# Fitting a minibinder to a MerR-type HTH protein

The binder covers a mostly helical surface of its target, an HTH merR-type domain-containing protein, where hydrophobic side chains lie among arginines and acidic residues.

Target sequence: MTADRPLSDRLDDDDYPAYTMGRAAEMIGTTPGFLRALGEARLITPLRSEGGHRRYSRYQLRIAARARELVDQGTPVEAACRIVILEDQLEEAQRLNERYRSAAGNGDRAH

Starting 70-residue minibinder: EEFEKIAERWVKKRGGFNEAELKVEVKIAKEEIAKALNKKEREELIRLMEEAAKRRRGKNYRLIRRLLRQ

Structure prediction before any mutation:
Amino acid sequence: MTADRPLSDRLDDDDYPAYTMGRAAEMIGTTPGFLRALGEARLITPLRSEGGHRRYSRYQLRIAARARELVDQGTPVEAACRIVILEDQLEEAQRLNERYRSAAGNGDRAH
Amino acid sequence: EEFEKIAERWVKKRGGFNEAELKVEVKIAKEEIAKALNKKEREELIRLMEEAAKRRRGKNYRLIRRLLRQ
């Protein structure tokens, strides 16, 4: 009965705030303190549940995991956050470019 | 059935993710699948995800298969 959302959406809904801080830290293999540091650096602003607990979306887990990896490699937390933001922006720009190229290529072939 | 479409979409979207992101995504997917599906359906969907990754070329898709098998 709790599966009222389609499984495909639950697998791909980046914005649904499904994870507590403890669970998010476990999923990434890090600590709650690290997740708090990302919030203090304004990379991640989780929503709060009725109980006051932080809730993290899947997108936020992905971003945190990437930031953790950079910090492990020696990147200061603040710089890691900027890198992750830029990587996310680049990925979005690449997705848009791919859509435009597909549309343009289809149009050119129609000649 | 819808499982083939779910598996294909999930795998295709993650071809551009790095290793840290893929580890998180596979862990999330397994948990959501376990919540939504019985054992037989879960095993079938995961198998279809592995097959979808197998049909694709690239280091990330090989990593996805490896992570799914764990």
């Amino acid at each position: 009965m709790t599966a009222d959302r389609p499984l495909s959406d639950r697998l791909d809904d980046d914005d649904y705030p499904a994870y507590t801080m403890g669970r998010a830290a476990e999923m990434i293999g890090t600590t709650p303190g690290f997740l708090r540091a990302l919030g203090e650096a304004r990379l991640i602003t989780p929503l709060r549940s009725e109980g006051g607990h932080r809730r993290y979306s899947r997108y936020q887990l992905r971003i945190a995991a990437r930031a953790r990896e950079l910090v492990d490699q020696g990147t200061p937390v603040e710089a890691a956050c900027r890198i992750v933001i830029l990587e996310d922006q680049l990925e979005e720009a690449q997705r848009l470019n791919e859509r435009y190229r597909s549309a343009a290529g289809n149009g050119d072939r129609a000649h | 059935e819808e499982f083939e479409k779910i598996a294909e979409r999930w795998v295709k979207k993650r071809g551009g993710f790095n290793e840290a992101e893929l580890k998180v995504e596979v862990k999330i997917a397994k948990e959501e699948i376990a919540k939504a599906l019985n054992k037989k359906e879960r095993e079938e969907l995961i198998r279809l995800m592995e097959e979808a990754a197998k049909r694709r070329r690239g280091k990330n898709y090989r990593l996805i298969r490896r992570l799914l098998r764990q």

All structures and binding changes here are computed predictions, not experimental observations. Each mutant is made from, and compared with, the working design, the best so far. Residues belong to the binder unless labelled as the target's.

## 1. Mutant V24I

Problem: V24, in helix 2, rests against target I28 and L61. Is the interaction likely to be reinforced by V24I?

Solution: Yes, it is predicted to be reinforced, and V24I enters the working design. Isoleucine touches target M27 and I28, and its extra carbon may fill this hydrophobic patch better.

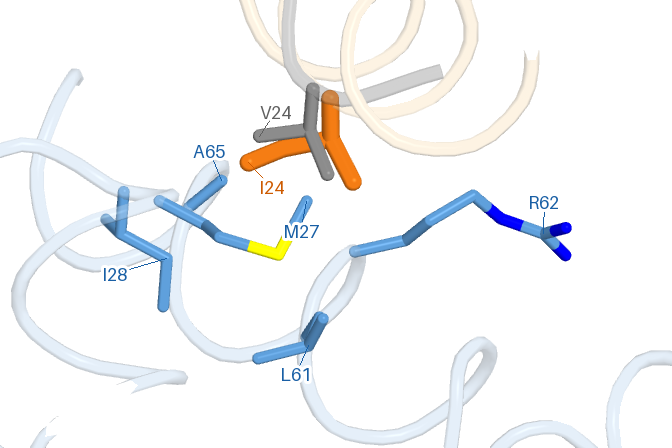
V24I, with the old side chain gray, the new one orange, and target M27, I28 and L61 blue. The close-ups each come from a single predicted structure, whose polar contacts are dashed; the discussion ignores those that don't recur across predictions.

## 2. Mutant A20L

Problem: A20, in helix 2, touches target A65 and E69. What happens to binding when the binder carries A20L?

Solution: Predicted binding deteriorates, so alanine stays. Leucine touches the same residues, and K13 gains a salt bridge to target D14. These contacts don't explain the loss, though crowding might.

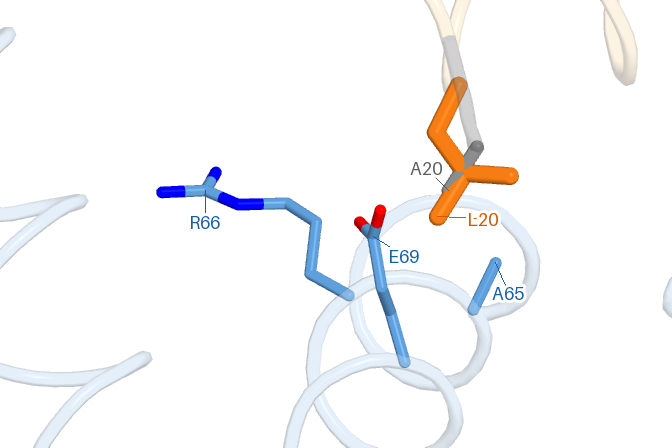
A20L beside target A65, R66 and E69.

## 3. Mutant A20Q

Problem: Does A20Q, at the same spot against target A65 and E69, weaken or strengthen the association?

Solution: It greatly weakens the modelled association and is discarded. No reliable bound arrangement emerges. With both leucine and glutamine disfavored, space here is probably limited.

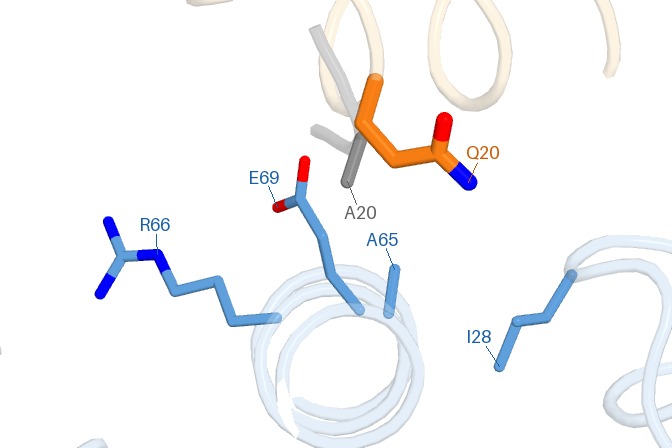
A20Q near target I28, A65 and E69.

## 4. Mutant E21R, L37F

Problem: E21, in helix 2, touches target R62 and forms a salt bridge with target R66. Loop residue L37 meets target L7. Is binding better after E21R and L37F, or not?

Solution: It is predicted to be far worse, and neither is kept. The binder cannot be placed with confidence. Arginine facing arginines suggests repulsion, but L37F may contribute.

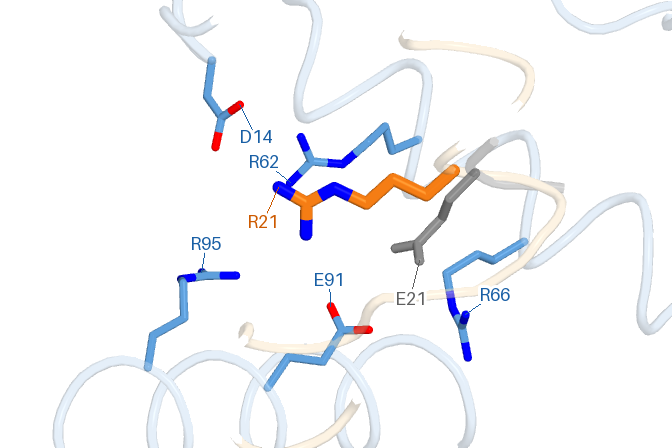
E21R overlaid on the earlier pose, with target R62 and R66.

## 5. Mutant E19D, L37R

Problem: E19, in helix 2, lies near the like-charged target E69, and L37 touches target L7. Are E19D and L37R likely to reinforce the interaction?

Solution: No, they are expected to undermine it severely, and both are dropped. The binder's placement becomes uncertain. Aspartate retains the negative charge, while arginine may suit a leucine partner poorly.

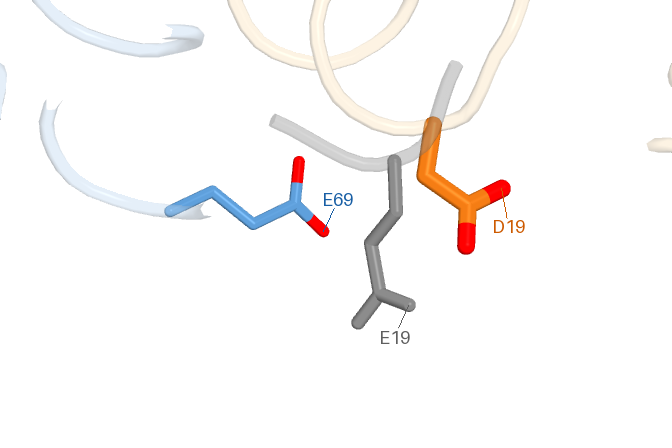
E19D overlaid on the earlier pose, with target E69.

## 6. Mutant I6E

Problem: I6, in helix 1, grazes target S8 and L11. What happens to binding with I6E?

Solution: Computed binding deteriorates sharply, so isoleucine stays. No dependable complex emerges. Such light contacts hardly explain this, but a charge may be costly beside the target's leucine.

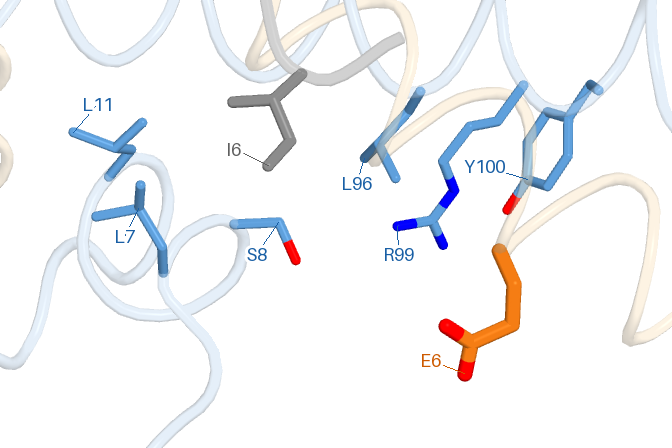
I6E overlaid on the earlier pose, with target L7, S8 and L11.

## 7. Mutant K13N, I28A

Problem: K13, in helix 1, brushes target D12. The binder's I28, in helix 2, contacts target Y19, M27 and R58. Do K13N and I28A weaken or strengthen the association?

Solution: They strengthen the predicted association and join the working design. N13 has no lasting contact, A28 touches only target R58, and R14 loses its salt bridge to target D12. However, E25 now leans on target R58, and I33 and A36 on target L7. Alanine may let helix 2 settle closer, although neither mutation is tested alone.

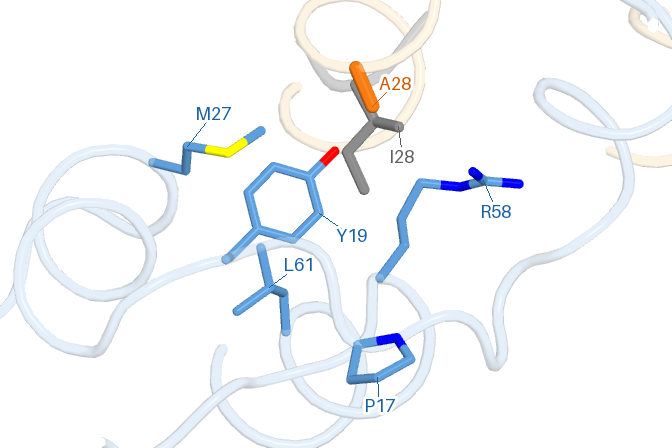
I28A among target Y19, M27 and R58.

## 8. Mutant F17Y, A36K

Problem: Loop residue F17 lies against target R62, and A36, in helix 2, against target L7. Is binding better after F17Y and A36K, or not?

Solution: It is modelled as worse, and neither is kept. Y17 adds a hydrogen bond to target R62. K36 adds a salt bridge to target D4 and a hydrogen bond to the backbone of target R5. Perhaps these bonds fail to repay the cost of stripping water from polar groups.

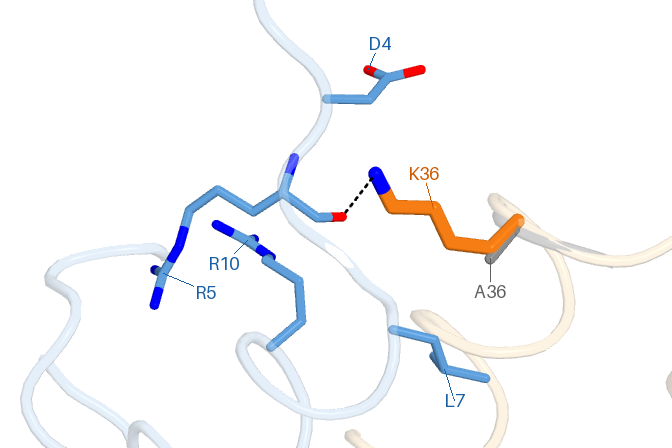
A36K with target D4, R5, L7 and R10.

## 9. Mutant K5E, F17L

Problem: K5, in helix 1, has no stable target partner, while F17 touches target R62. Is the interaction likely to be reinforced by K5E and F17L?

Solution: Yes, reinforcement is predicted, and both carry forward. E5 also lacks a partner, L17 still meets target R62, and I24 regains contact with target I28. Leucine may fit better, or the added negative charge may complement this arginine-rich surface.

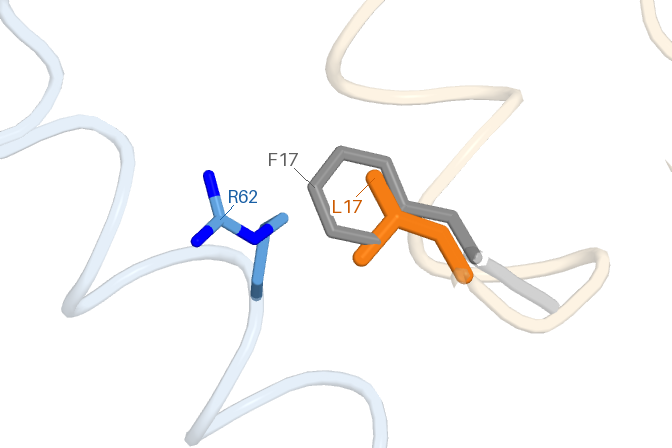
F17L beside target R62.

## 10. Mutant E25M, L37K

Problem: E25, in helix 2, forms salt bridges with target R58 and R62, and L37 touches target L7. What happens to binding with E25M and L37K?

Solution: Predicted binding deteriorates greatly, so both are dropped. No trustworthy placement emerges. Methionine cannot form salt bridges, a plausible cause, though lysine may also spoil a hydrophobic contact.

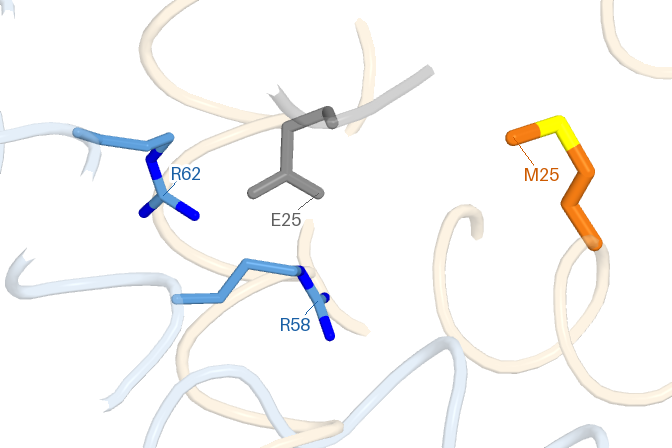
E25M overlaid on the earlier pose, with target R58 and R62.

## 11. Mutant A28Y, K35R

Problem: In helix 2, A28 touches target R58 and K35 skims target R10. Do A28Y and K35R weaken or strengthen the association?

Solution: They greatly weaken the computed association and are discarded. Y28 reaches target Y19 and hydrogen-bonds to the backbone of target R10, but E32 no longer nestles against that arginine. R35 has no lasting contact. Tyrosine's bulk may push the helix outward.

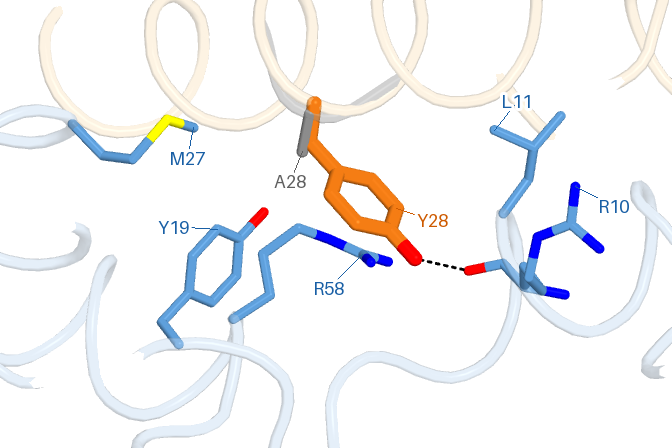
A28Y among target R10, Y19 and R58.

## 12. Mutant I33D

Problem: I33, in helix 2, rests on target L7. Is binding better after I33D, or not?

Solution: It is expected to be far worse, so isoleucine stays. The bound arrangement is uncertain. Aspartate probably suits the leucine poorly and may destabilize the helix.

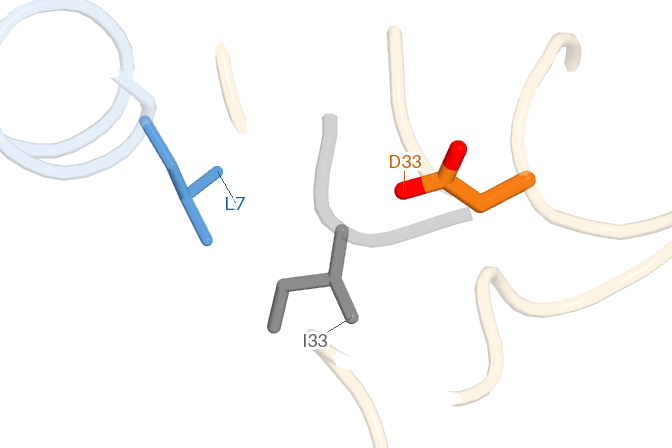
I33D overlaid on the earlier pose, with target L7.

## 13. Mutant R14Y, E31S

Problem: R14, in helix 1, hydrogen-bonds to the backbone of target L11, near the like-charged target R58. E31, in helix 2, forms a salt bridge with target R23. Are R14Y and E31S likely to reinforce the interaction?

Solution: No, they are predicted to undermine it, and neither is kept. Y14 retains the backbone bond and adds one to target R58, while S31 has no stable partner. The lost salt bridge may outweigh that gain.

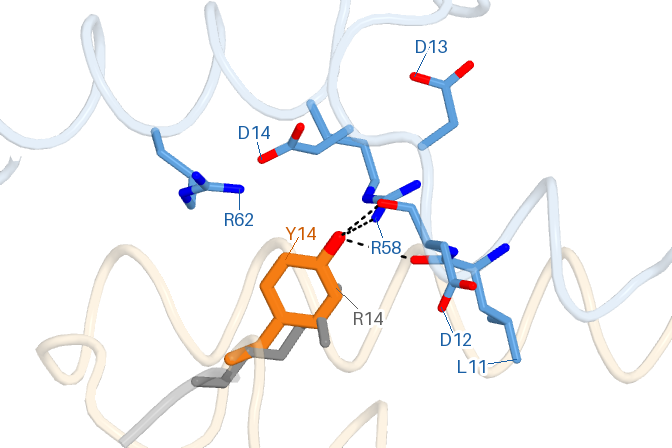
R14Y with target L11, D12 and R58.

## 14. Mutant N18L, K27T

Problem: Loop residue N18 hydrogen-bonds to target E69. K27, in helix 2, touches target M27 near the like-charged target R23. What happens to binding with N18L and K27T?

Solution: Modelled binding deteriorates sharply, and both are dropped. No convincing complex emerges. Leucine's side chain cannot hydrogen-bond and threonine suits helices poorly, so either could be responsible.

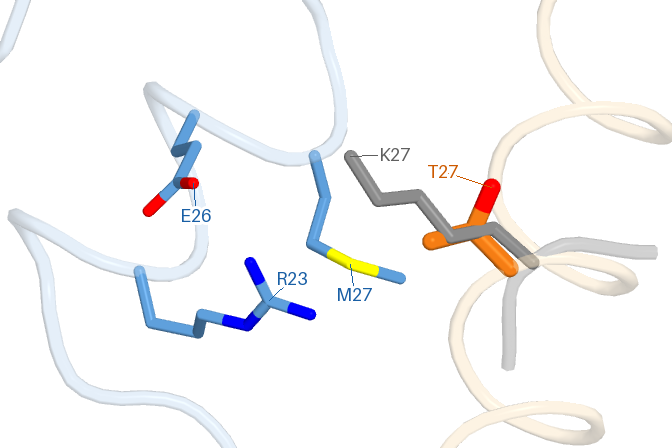
K27T overlaid on the earlier pose, with target R23, E26 and M27.

## 15. Mutant I6N, L17M

Problem: I6 now rests on target S8, and L17 on target R62. Do I6N and L17M weaken or strengthen the association?

Solution: They weaken the predicted association and are discarded. N6 only grazes target S8, M17 still meets target R62, and I24 loses contact with target I28. As with I6E, position 6 may prefer a hydrophobic residue, though L17M could contribute.

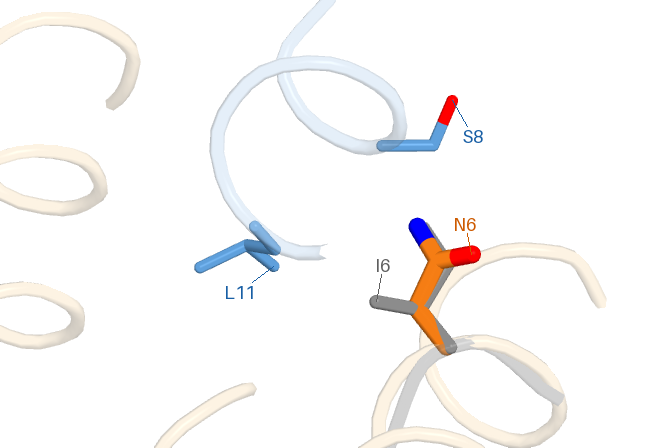
I6N beside target S8 and L11.

## 16. Mutant K27N, E32Q

Problem: In helix 2, K27 touches target M27, and E32 forms a salt bridge with target R10. Is binding better after K27N and E32Q, or not?

Solution: It is computed to be far worse, and neither is kept. N27 still meets target M27, while Q32 touches target R10 and L11 without a salt bridge. That missing charge pair, or asparagine's low helix propensity, may explain the result.

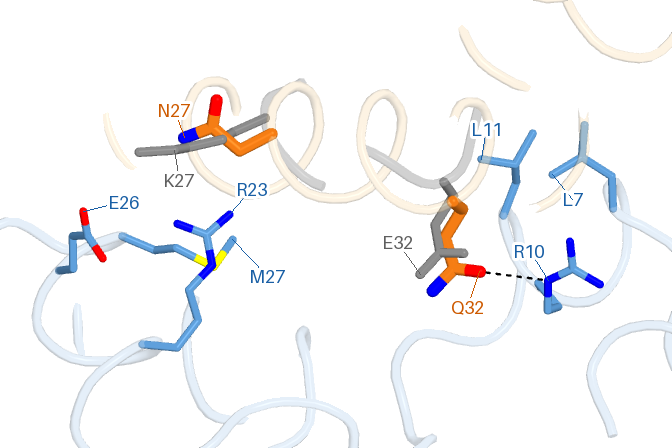
E32Q and K27N with target R10, L11, R23 and M27.

## 17. Mutant E31K

Problem: E31 pairs its negative charge with target R23. Is the interaction likely to be reinforced by E31K?

Solution: No, it is predicted to be undermined, so glutamate stays. Lysine merely brushes target R23. As with the mutant containing E31S, the lost salt bridge is the likely cause.

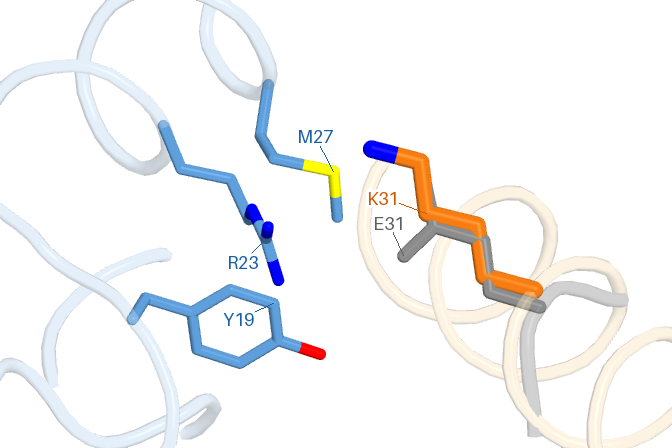
E31K near target Y19, R23 and M27.

## What this target wants

The best design carries K5E, K13N, F17L, V24I and I28A, and is predicted to bind far better than the start, with a confidently modelled interface.

Final sequence: EEFEEIAERWVKNRGGLNEAELKIEVKAAKEEIAKALNKKEREELIRLMEEAAKRRRGKNYRLIRRLLRQ

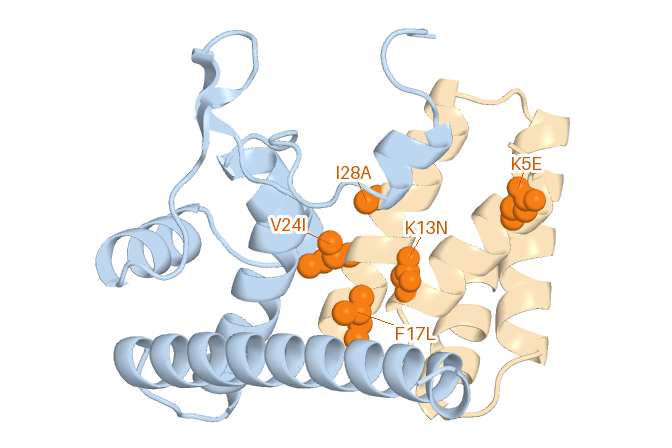
The final complex, with the target pale blue, the binder pale orange, and side chains that differ from the start as orange spheres.

The predictions favor acidic side chains along helix 2, where E21 pairs with target R66, E25 with target R58 and R62, E31 with target R23, and E32 with target R10. Only E31 is tested alone. R9, R14 and N18 add polar links to target D12, L11 and E69, respectively.

They also favor hydrophobic contacts: I24 against target M27, I28 and L61, I33 and L37 against target L7, I6 against target S8, and L17 against target R62. The untested W10 covers target L11. Alanine is preferred at position 20 and, judging from paired mutations, at 28.

The predictions argue against enlarging those alanines, putting acidic residues at 6 or 33, or removing the charges that face the target's arginines. Extra hydrogen bonds alone do not ensure better predicted binding.